A site made of both helices and loops asks two things of a binder: it has to cover nonpolar side chains, and it has to accommodate the charges and exposed backbone right beside them. Here that site belongs to a MarR family winged helix-turn-helix transcriptional regulator from Bradyrhizobium, and the binder is a 125-residue nanobody. Every structure and binding outcome below is computed, with nothing measured.

Target: MRVVHDCIPPDPVANGLSEIAITRKKMSEFKPTLTEEEKAYARALMLALEPFRAIRPTMPLQYVYTFLMVATNEGKGVVGYAKDAGVSPTVMTRHLLDIGDRNREREQGFGLVTQERDVQDLRRHHARITPRGKALMHKIITALKTTPTARS

Starting nanobody: EVQLVESGGGLVQPGGSLRLSCAASGFTNGLGIMAWFRQAPGKEREGVSGIDSILDPTYYADSVKGRFTISSDNAKNTVYLQMNSLRPEDTAVYYCARIKNQGDYSLDPSDVEYWGKGTLVTVSS

This is the structural model for those sequences.
């Protein structure tokens, strides 16, 4: 239980303050060190995220999440994904372009998703992953499958 | 300011091998998706092989599968095409190309952002 750490000295505050003393002792004994099993799960997540960092080392989390939303539930339009993500359609439009189809000399998208015209309303578009997006998913899945997180 | 410079072309006998190199400069985020195309006299430019240097997939035209191998060295910003078991029909000018991220891993010239100048490969006795 006690690790090689500083103990908070006892506080002799009397009269109904034993809860404070208990809280103080719990905080001094609370060690934030992860167990080896907990570290294994954290490493698995780090390795699964590395393909995104290979594209852009400072990859925003919202781009990672938006890609995975498209990958796991293709065929929605911007409004649908915006609702799911809790952001405005304007913000989601930018995210989908940045991870996908943006085609400007200095602001190319990542090519991970694409938007296709809606058959019934050509002004609307629906998102799906690209072959590059699938390649990214394969690297993520490989990392998850090959990183031990529990013994069988 | 982007430049793609091919090298390694030359004359080789049928059954021989050559290794082409493409040195890339002017890119700020590495090689990305790179490809080789070729154009024989009197024919249209056709795709040969491509590589996503970031995510690792490689792809090949059917006519070269098993004989050609594409690779990259990201530290040198260089793409290679190892050509083995060469045939007279492989005679062409070979072009290095940078492909749009959105190019679907296709060998379609319309997806090319930048072309190299080309290097001649001649396969003849």
């Amino acid at each position: 239980m006690r690790v090689v750490h500083d103990c908070i000295p006892p506080d002799p505050v009397a009269n109904g303050l034993s809860e404070i003393a208990i809280t103080r002792k719990k905080m001094s004994e609370f060690k934030p060190t992860l167990t080896e099993e907990e570290k294994a799960y954290a490493r698995a997540l780090m390795l699964a995220l590395e393909p995104f960092r290979a594209i852009r080392p400072t990859m925003p989390l919202q781009y990672v999440y938006t890609f995975l939303m498209v990958a796991t539930n293709e065929g929605k339009g911007v409004v649908g994904y915006a609702k799911d993500a809790g952001v405005s359609p304007t913000v989601m439009t930018r995210h989908l372009l940045d991870i996908g189809d943006r085609n400007r000399e200095r602001e190319q998208g990542f090519g991970l998703v694409t938007q296709e015209r809606d058959v019934q309303d050509l002004r609307r578009h629906h998102a799906r992953i690209t072959p590059r997006g699938k390649a990214l998913m394969h690297k993520i899945i490989t990392a998850l499958k090959t990183t031990p997180t529990a013994r069988s | 300011e982007v430049q793609l410079v091919e090298s390694g072309g030359g004359l080789v006998q049928p059954g021989g091998s050559l290794r082409l190199s493409c040195a890339a400069s002017g890119f700020t985020n590495g090689l990305g998706i790179m490809a080789w195309f070729r154009q024989a006299p009197g024919k249209e430019r056709e795709g040969v092989s491509g590589i996503d240097s970031i995510l690792d997939p490689t792809y090949y035209a059917d006519s070269v599968k098993g004989r050609f191998t594409i690779s990259s060295d990201n530290a040198k910003n260089t793409v290679y095409l190892q050509m083995n078991s060469l045939r007279p029909e492989d005679t062409a000018v070979y072009y290095c190309a940078r492909i749009k991220n959105q190019g679907d891993y296709s060998l379609d010239p319309s997806d090319v952002e930048y072309w190299g100048k080309g290097t001649l490969v001649t396969v003849s006795s």

Numbering is sequential along each chain, not by an antibody scheme. All swaps are in the binder, and each trial builds on the incumbent, the best design so far.

Initially, the binder's CDR2 forms salt bridges from Asp52 to target Arg132 and from Asp56 to target Lys139, while its Ile54, Leu55 and Pro57 lie against the helices. CDR3 reaches the target's loops and rests Tyr105 on target Pro131, Arg132 and Ala135.

Trial 1, N101T/D104W, greatly weakens predicted affinity. Binder Asn101 had hydrogen-bonded to the backbone of target Gly109 and touched Phe110, while binder Asp104 lay against target Pro131. Threonine may be too short or tryptophan too bulky, but the variant has no reliable pose to inspect.

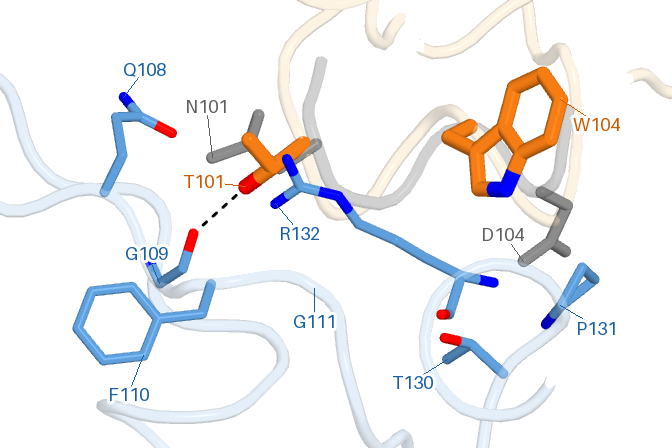
N101T/D104W near target Gly109, Phe110 and Pro131, with old side chains gray, new ones orange and target residues blue. Dashes in these pictures mark polar contacts in a single prediction; some don't hold up in repeat predictions, and the text doesn't count them.

Trial 2, the binder with D52H/I54R/P57R, is a far weaker predicted hit than the incumbent. It cannot be placed with confidence. The swaps remove the acid paired with target Arg132 and put arginines where nonpolar residues met target Ala54, Ile55 and Ala135. Adding positive charge beside a basic helix is plausibly repulsive.

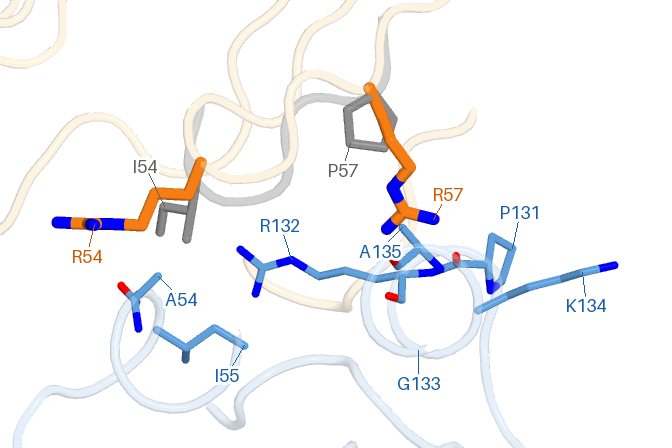
I54R and P57R overlaid on the earlier pose, near target Ala54, Ile55 and Ala135.

In trial 3, modelled binding after P57Y/K100H is better than the incumbent's, so both swaps carry forward. Binder Tyr57 takes over proline's contact with target Ala135. Binder Lys100 only grazed target Asn103, and its histidine replacement has no consistent partner.

The larger changes lie elsewhere. Binder Gly103 gains a main-chain hydrogen bond with the backbone of target Arg132, and binder Asn101 switches its hydrogen bond from target Gly109 to Phe110. Meanwhile binder Ile33 loosens from target Arg132, and the binder's Asp56 salt bridge disappears. Better seating of CDR3 may outweigh those losses, though neither swap can be credited alone.

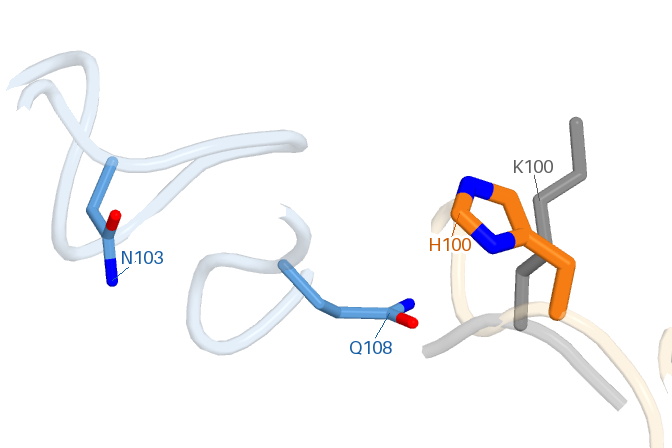
K100H beside target Asn103 and Gln108.

In trial 4, the I54T/Y57N/N101G variant's computed binding falls far below the incumbent's. Binder Thr54 still meets target Ala54 and Ile55, but binder Asn57 merely brushes target Ala135 and Lys139, and the glycine loses the hydrogen bond to target Phe110. Binder Gln102 gains a hydrogen bond to target Arg132, apparently too little to repay the thinner packing.

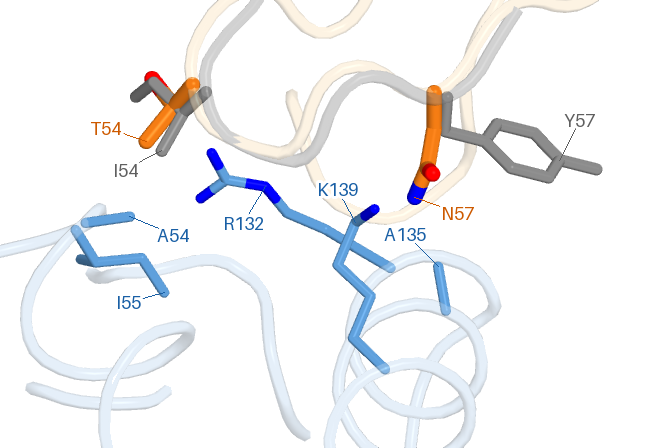
I54T and Y57N with target Ala54, Ile55, Ala135 and Lys139.

Trial 5's I33E/L55W/G103W variant is expected to bind much less tightly than the incumbent. No dependable complex emerges. Binder Leu55 had nestled among target Ile55, Arg132, Leu136 and Lys139, and binder Gly103 had bonded through its backbone to target Thr130 and Arg132. An indole could crowd either spot.

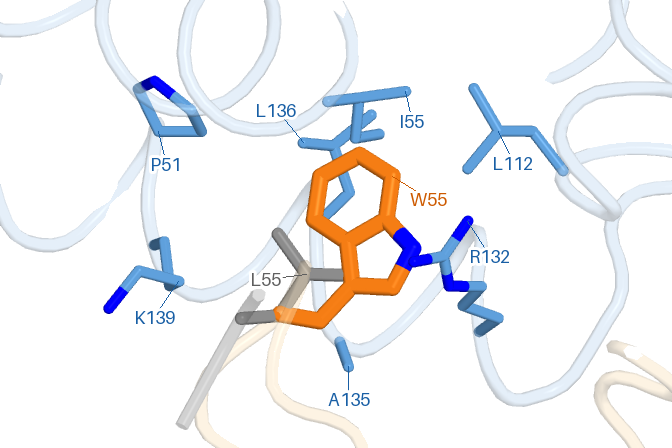
L55W superimposed on the earlier pose, among target Ile55, Arg132, Leu136 and Lys139.

Trial 6, H100L/G103W, weakens predicted affinity. Binder Leu100 only skims target Arg104, while binder Trp103 keeps the backbone bond to target Arg132 and lies against it, Asp101 and Gly111. However, the pose shifts, separating binder Leu55 from target Lys139 and breaking binder Asn101's bond to target Phe110. The ring seems to fit only at the expense of other contacts.

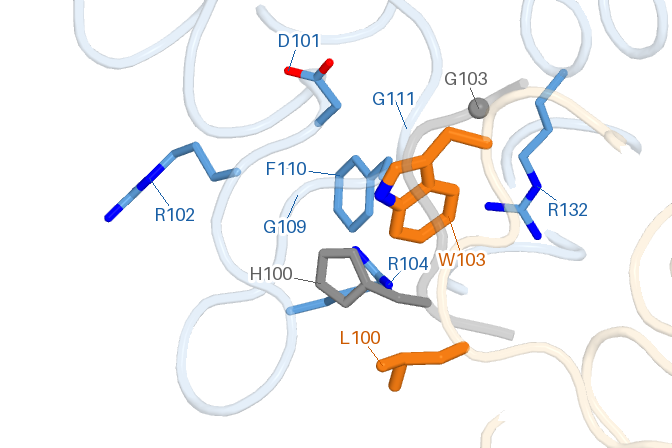
H100L/G103W near target Asp101, Arg104, Gly111 and Arg132.

Trial 7, with D52E/Y57D, gives a much weaker predicted hit than the incumbent. Its placement is uncertain. Glutamate keeps the charge that paired with target Arg132, but its extra methylene may spoil the geometry. Aspartate, meanwhile, offers a charge where a ring had covered nonpolar target Ala135.

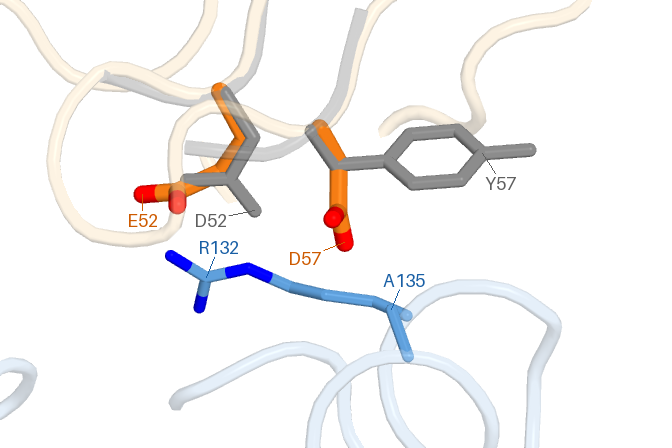
D52E/Y57D laid over the earlier pose, beside target Arg132 and Ala135.

In trial 8, computed binding after Y57W/G103L/D104E is far worse than the incumbent's. Every swap adds bulk: opposite target Ala135, at the backbone contact with target Thr130 and Arg132, and beside target Pro131. Crowding is a reasonable guess, with no trustworthy pose to confirm it.

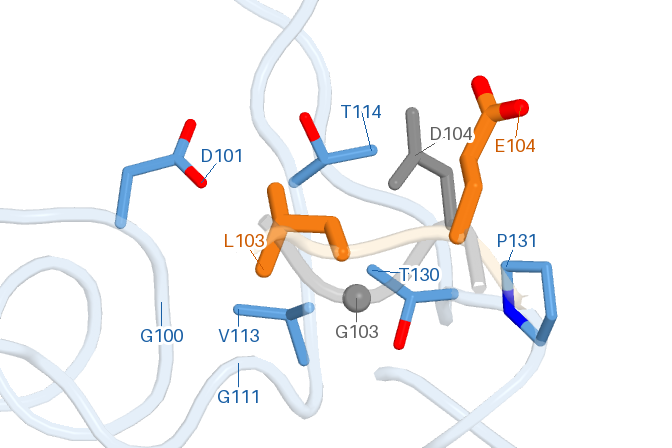
G103L and D104E near target Gly111, Thr130 and Pro131.

In trial 9, the D52T/G103R/Y105F variant's predicted binding badly underperforms the incumbent's. It finds no convincing orientation. Threonine cannot form the salt bridge to target Arg132, arginine brings like charge near that residue, and phenylalanine drops the hydroxyl from the ring covering it. Any of these could contribute.

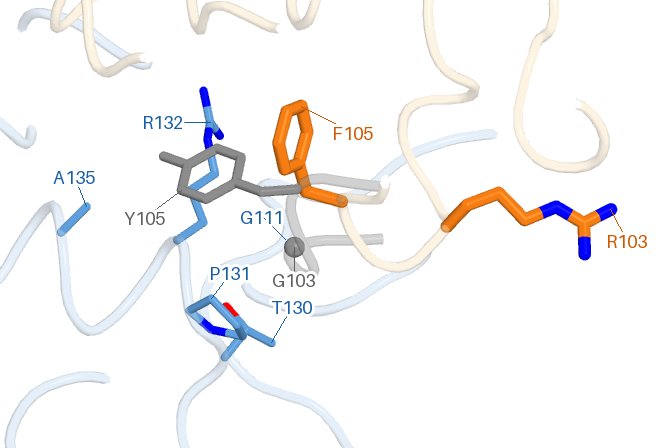
G103R and Y105F overlaid on the earlier pose, with target Thr130, Pro131, Arg132 and Ala135.

Trial 10's N101S/D104W variant should, by prediction, bind far less tightly than the incumbent. The complex is again poorly defined. Serine may not reach the backbone of target Phe110 as asparagine did, and tryptophan replaces an aspartate that hardly met target Pro131 and may be better left facing water.

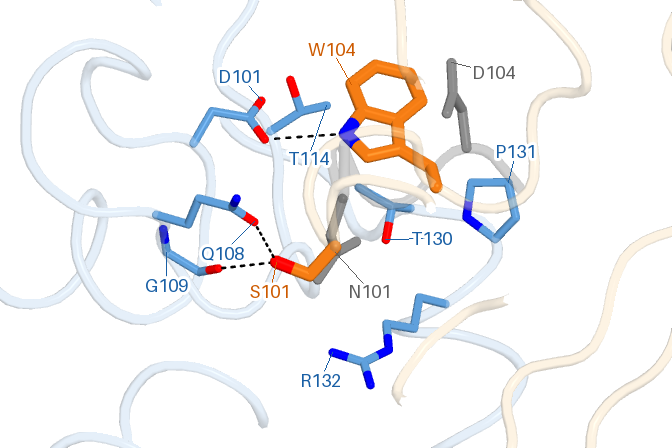
N101S/D104W near target Gly109, Pro131 and Arg132.

Trial 11, G32Q/Q102Y/E113T, improves predicted affinity, and this variant becomes the incumbent. Binder Gln102 had only glancing contact with target Gly111 and Thr130, whereas tyrosine lies against target Gln108 and Arg132. The backbone of binder His100 gains a hydrogen bond to target Gln108, although binder Asn101 loses its bond to target Phe110.

An aromatic face suits the flat ends of glutamine and arginine. Since binder positions 32 and 113 make no lasting contact before or after, the tyrosine is the likeliest contributor, but it is not tested alone.

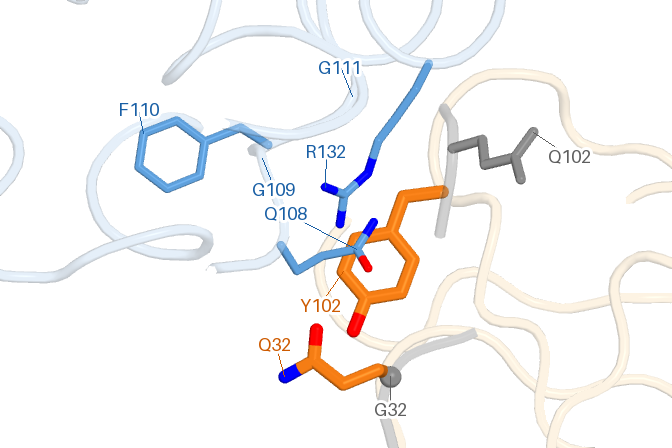
Q102Y and G32Q with target Gln108 and Arg132, the old binder laid onto the new pose.

Trial 12, the binder with D52E/I54V/L55D, is a far weaker modelled hit than the incumbent. No clear binding mode survives. Besides lengthening the partner of target Arg132 and trimming the side chain on target Ala54, it puts a carboxylate where leucine met target Ile55 and Leu136, probably a costly place to shed water.

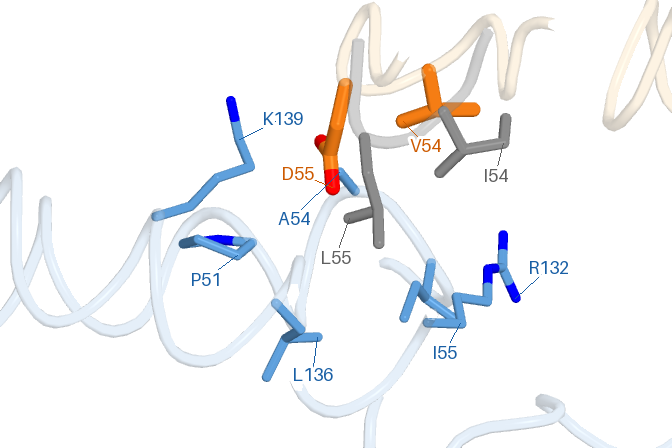
I54V and L55D superimposed on the earlier pose, near target Ala54, Ile55 and Leu136.

In trial 13, predicted binding after D52S/G103F is much worse than the incumbent's. The pose is unresolved, but both original residues held target Arg132, binder Asp52 by its side chain and binder Gly103 by its backbone. The swaps may loosen both holds together.

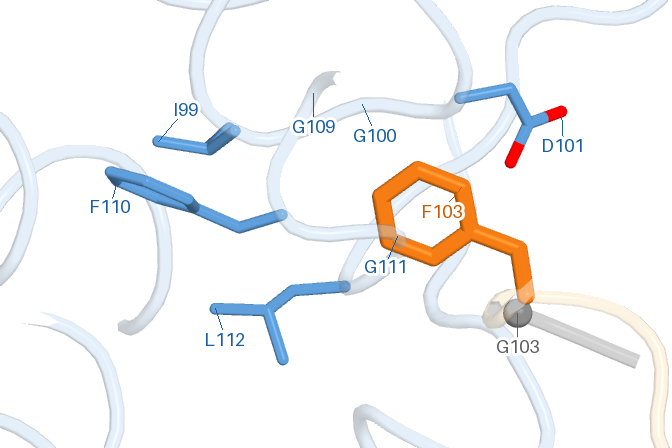
G103F laid over the earlier pose, near target Asp101, Phe110 and Gly111.

In trial 14, the H100S/G103S/D104W variant's computed binding trails the incumbent's by a wide margin. Binder Ser103 touches target Gly111 and Thr130, and binder Trp104 meets target Pro131. Yet the binder's backbone hydrogen bonds to target Gln108, Arg132 and Lys139 are lost, suggesting that the added contact comes with poorer alignment.

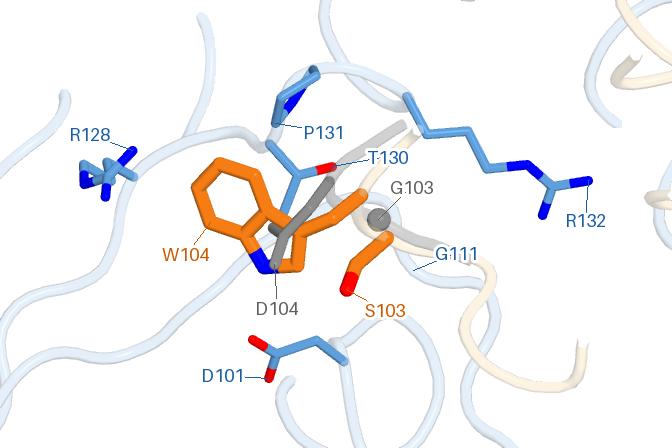
G103S and D104W beside target Gly111, Thr130, Pro131 and Arg132.

Trial 15's I54Q/H100T/Y105W variant is expected to bind far less tightly than the incumbent. In a shifted pose, binder Gln54 hydrogen-bonds to target Arg132 but leaves target Ala54. Binder Thr100 and Trp105 find no stable partners, and the links from binder Tyr102 to target Gln108 and binder Gly103 to target Arg132 disappear. CDR3 appears to lose much of its seating.

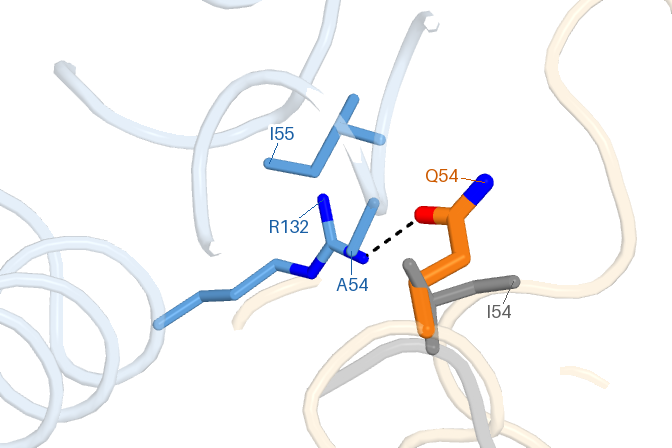
I54Q with target Ala54, Ile55 and Arg132.

Trial 16, G103L/Y105F, sharply weakens predicted affinity. Leucine may obstruct the backbone approach to target Arg132, while phenylalanine could in principle still cover target Pro131 and Ala135. Without a credible pose, a role for the missing hydroxyl cannot be excluded.

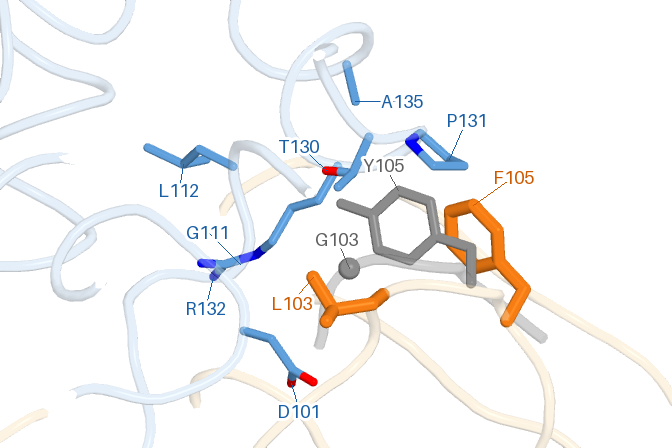
G103L/Y105F near target Gly111, Pro131, Arg132 and Ala135.

The best design overall comes from trial 11 and carries G32Q/P57Y/K100H/Q102Y/E113T. It is predicted to bind far better than the start, with moderate confidence in its modelled interface.

Final nanobody: EVQLVESGGGLVQPGGSLRLSCAASGFTNGLQIMAWFRQAPGKEREGVSGIDSILDYTYYADSVKGRFTISSDNAKNTVYLQMNSLRPEDTAVYYCARIHNYGDYSLDPSDVTYWGKGTLVTVSS

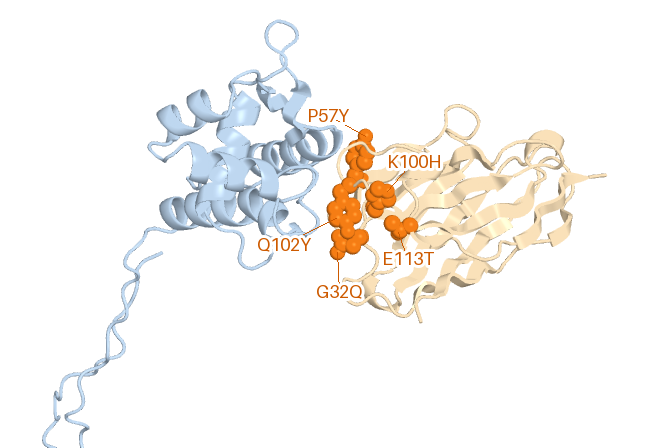
The whole final complex, with the target pale blue, the binder pale orange and side chains that differ from the start as orange spheres.

The predictions favor a binder organized around target Arg132. The binder supplies Asp52 for the salt bridge, Gly103 for a close backbone approach, and Tyr102 and Tyr105 for aromatic packing. On the helices, they favor nonpolar Ile54 and Leu55 in the binder, with its Tyr57 over target Ala135. Binder His100 reaches target Gln108 through its backbone, so its side-chain requirement is less clear.

They disfavor variants that replace binder Asp52, even with glutamate, add a side chain at 103, enlarge 104, alter Tyr105, or put charge at 54, 55 or 57. Because swaps always come in groups, these single-position preferences remain inferences.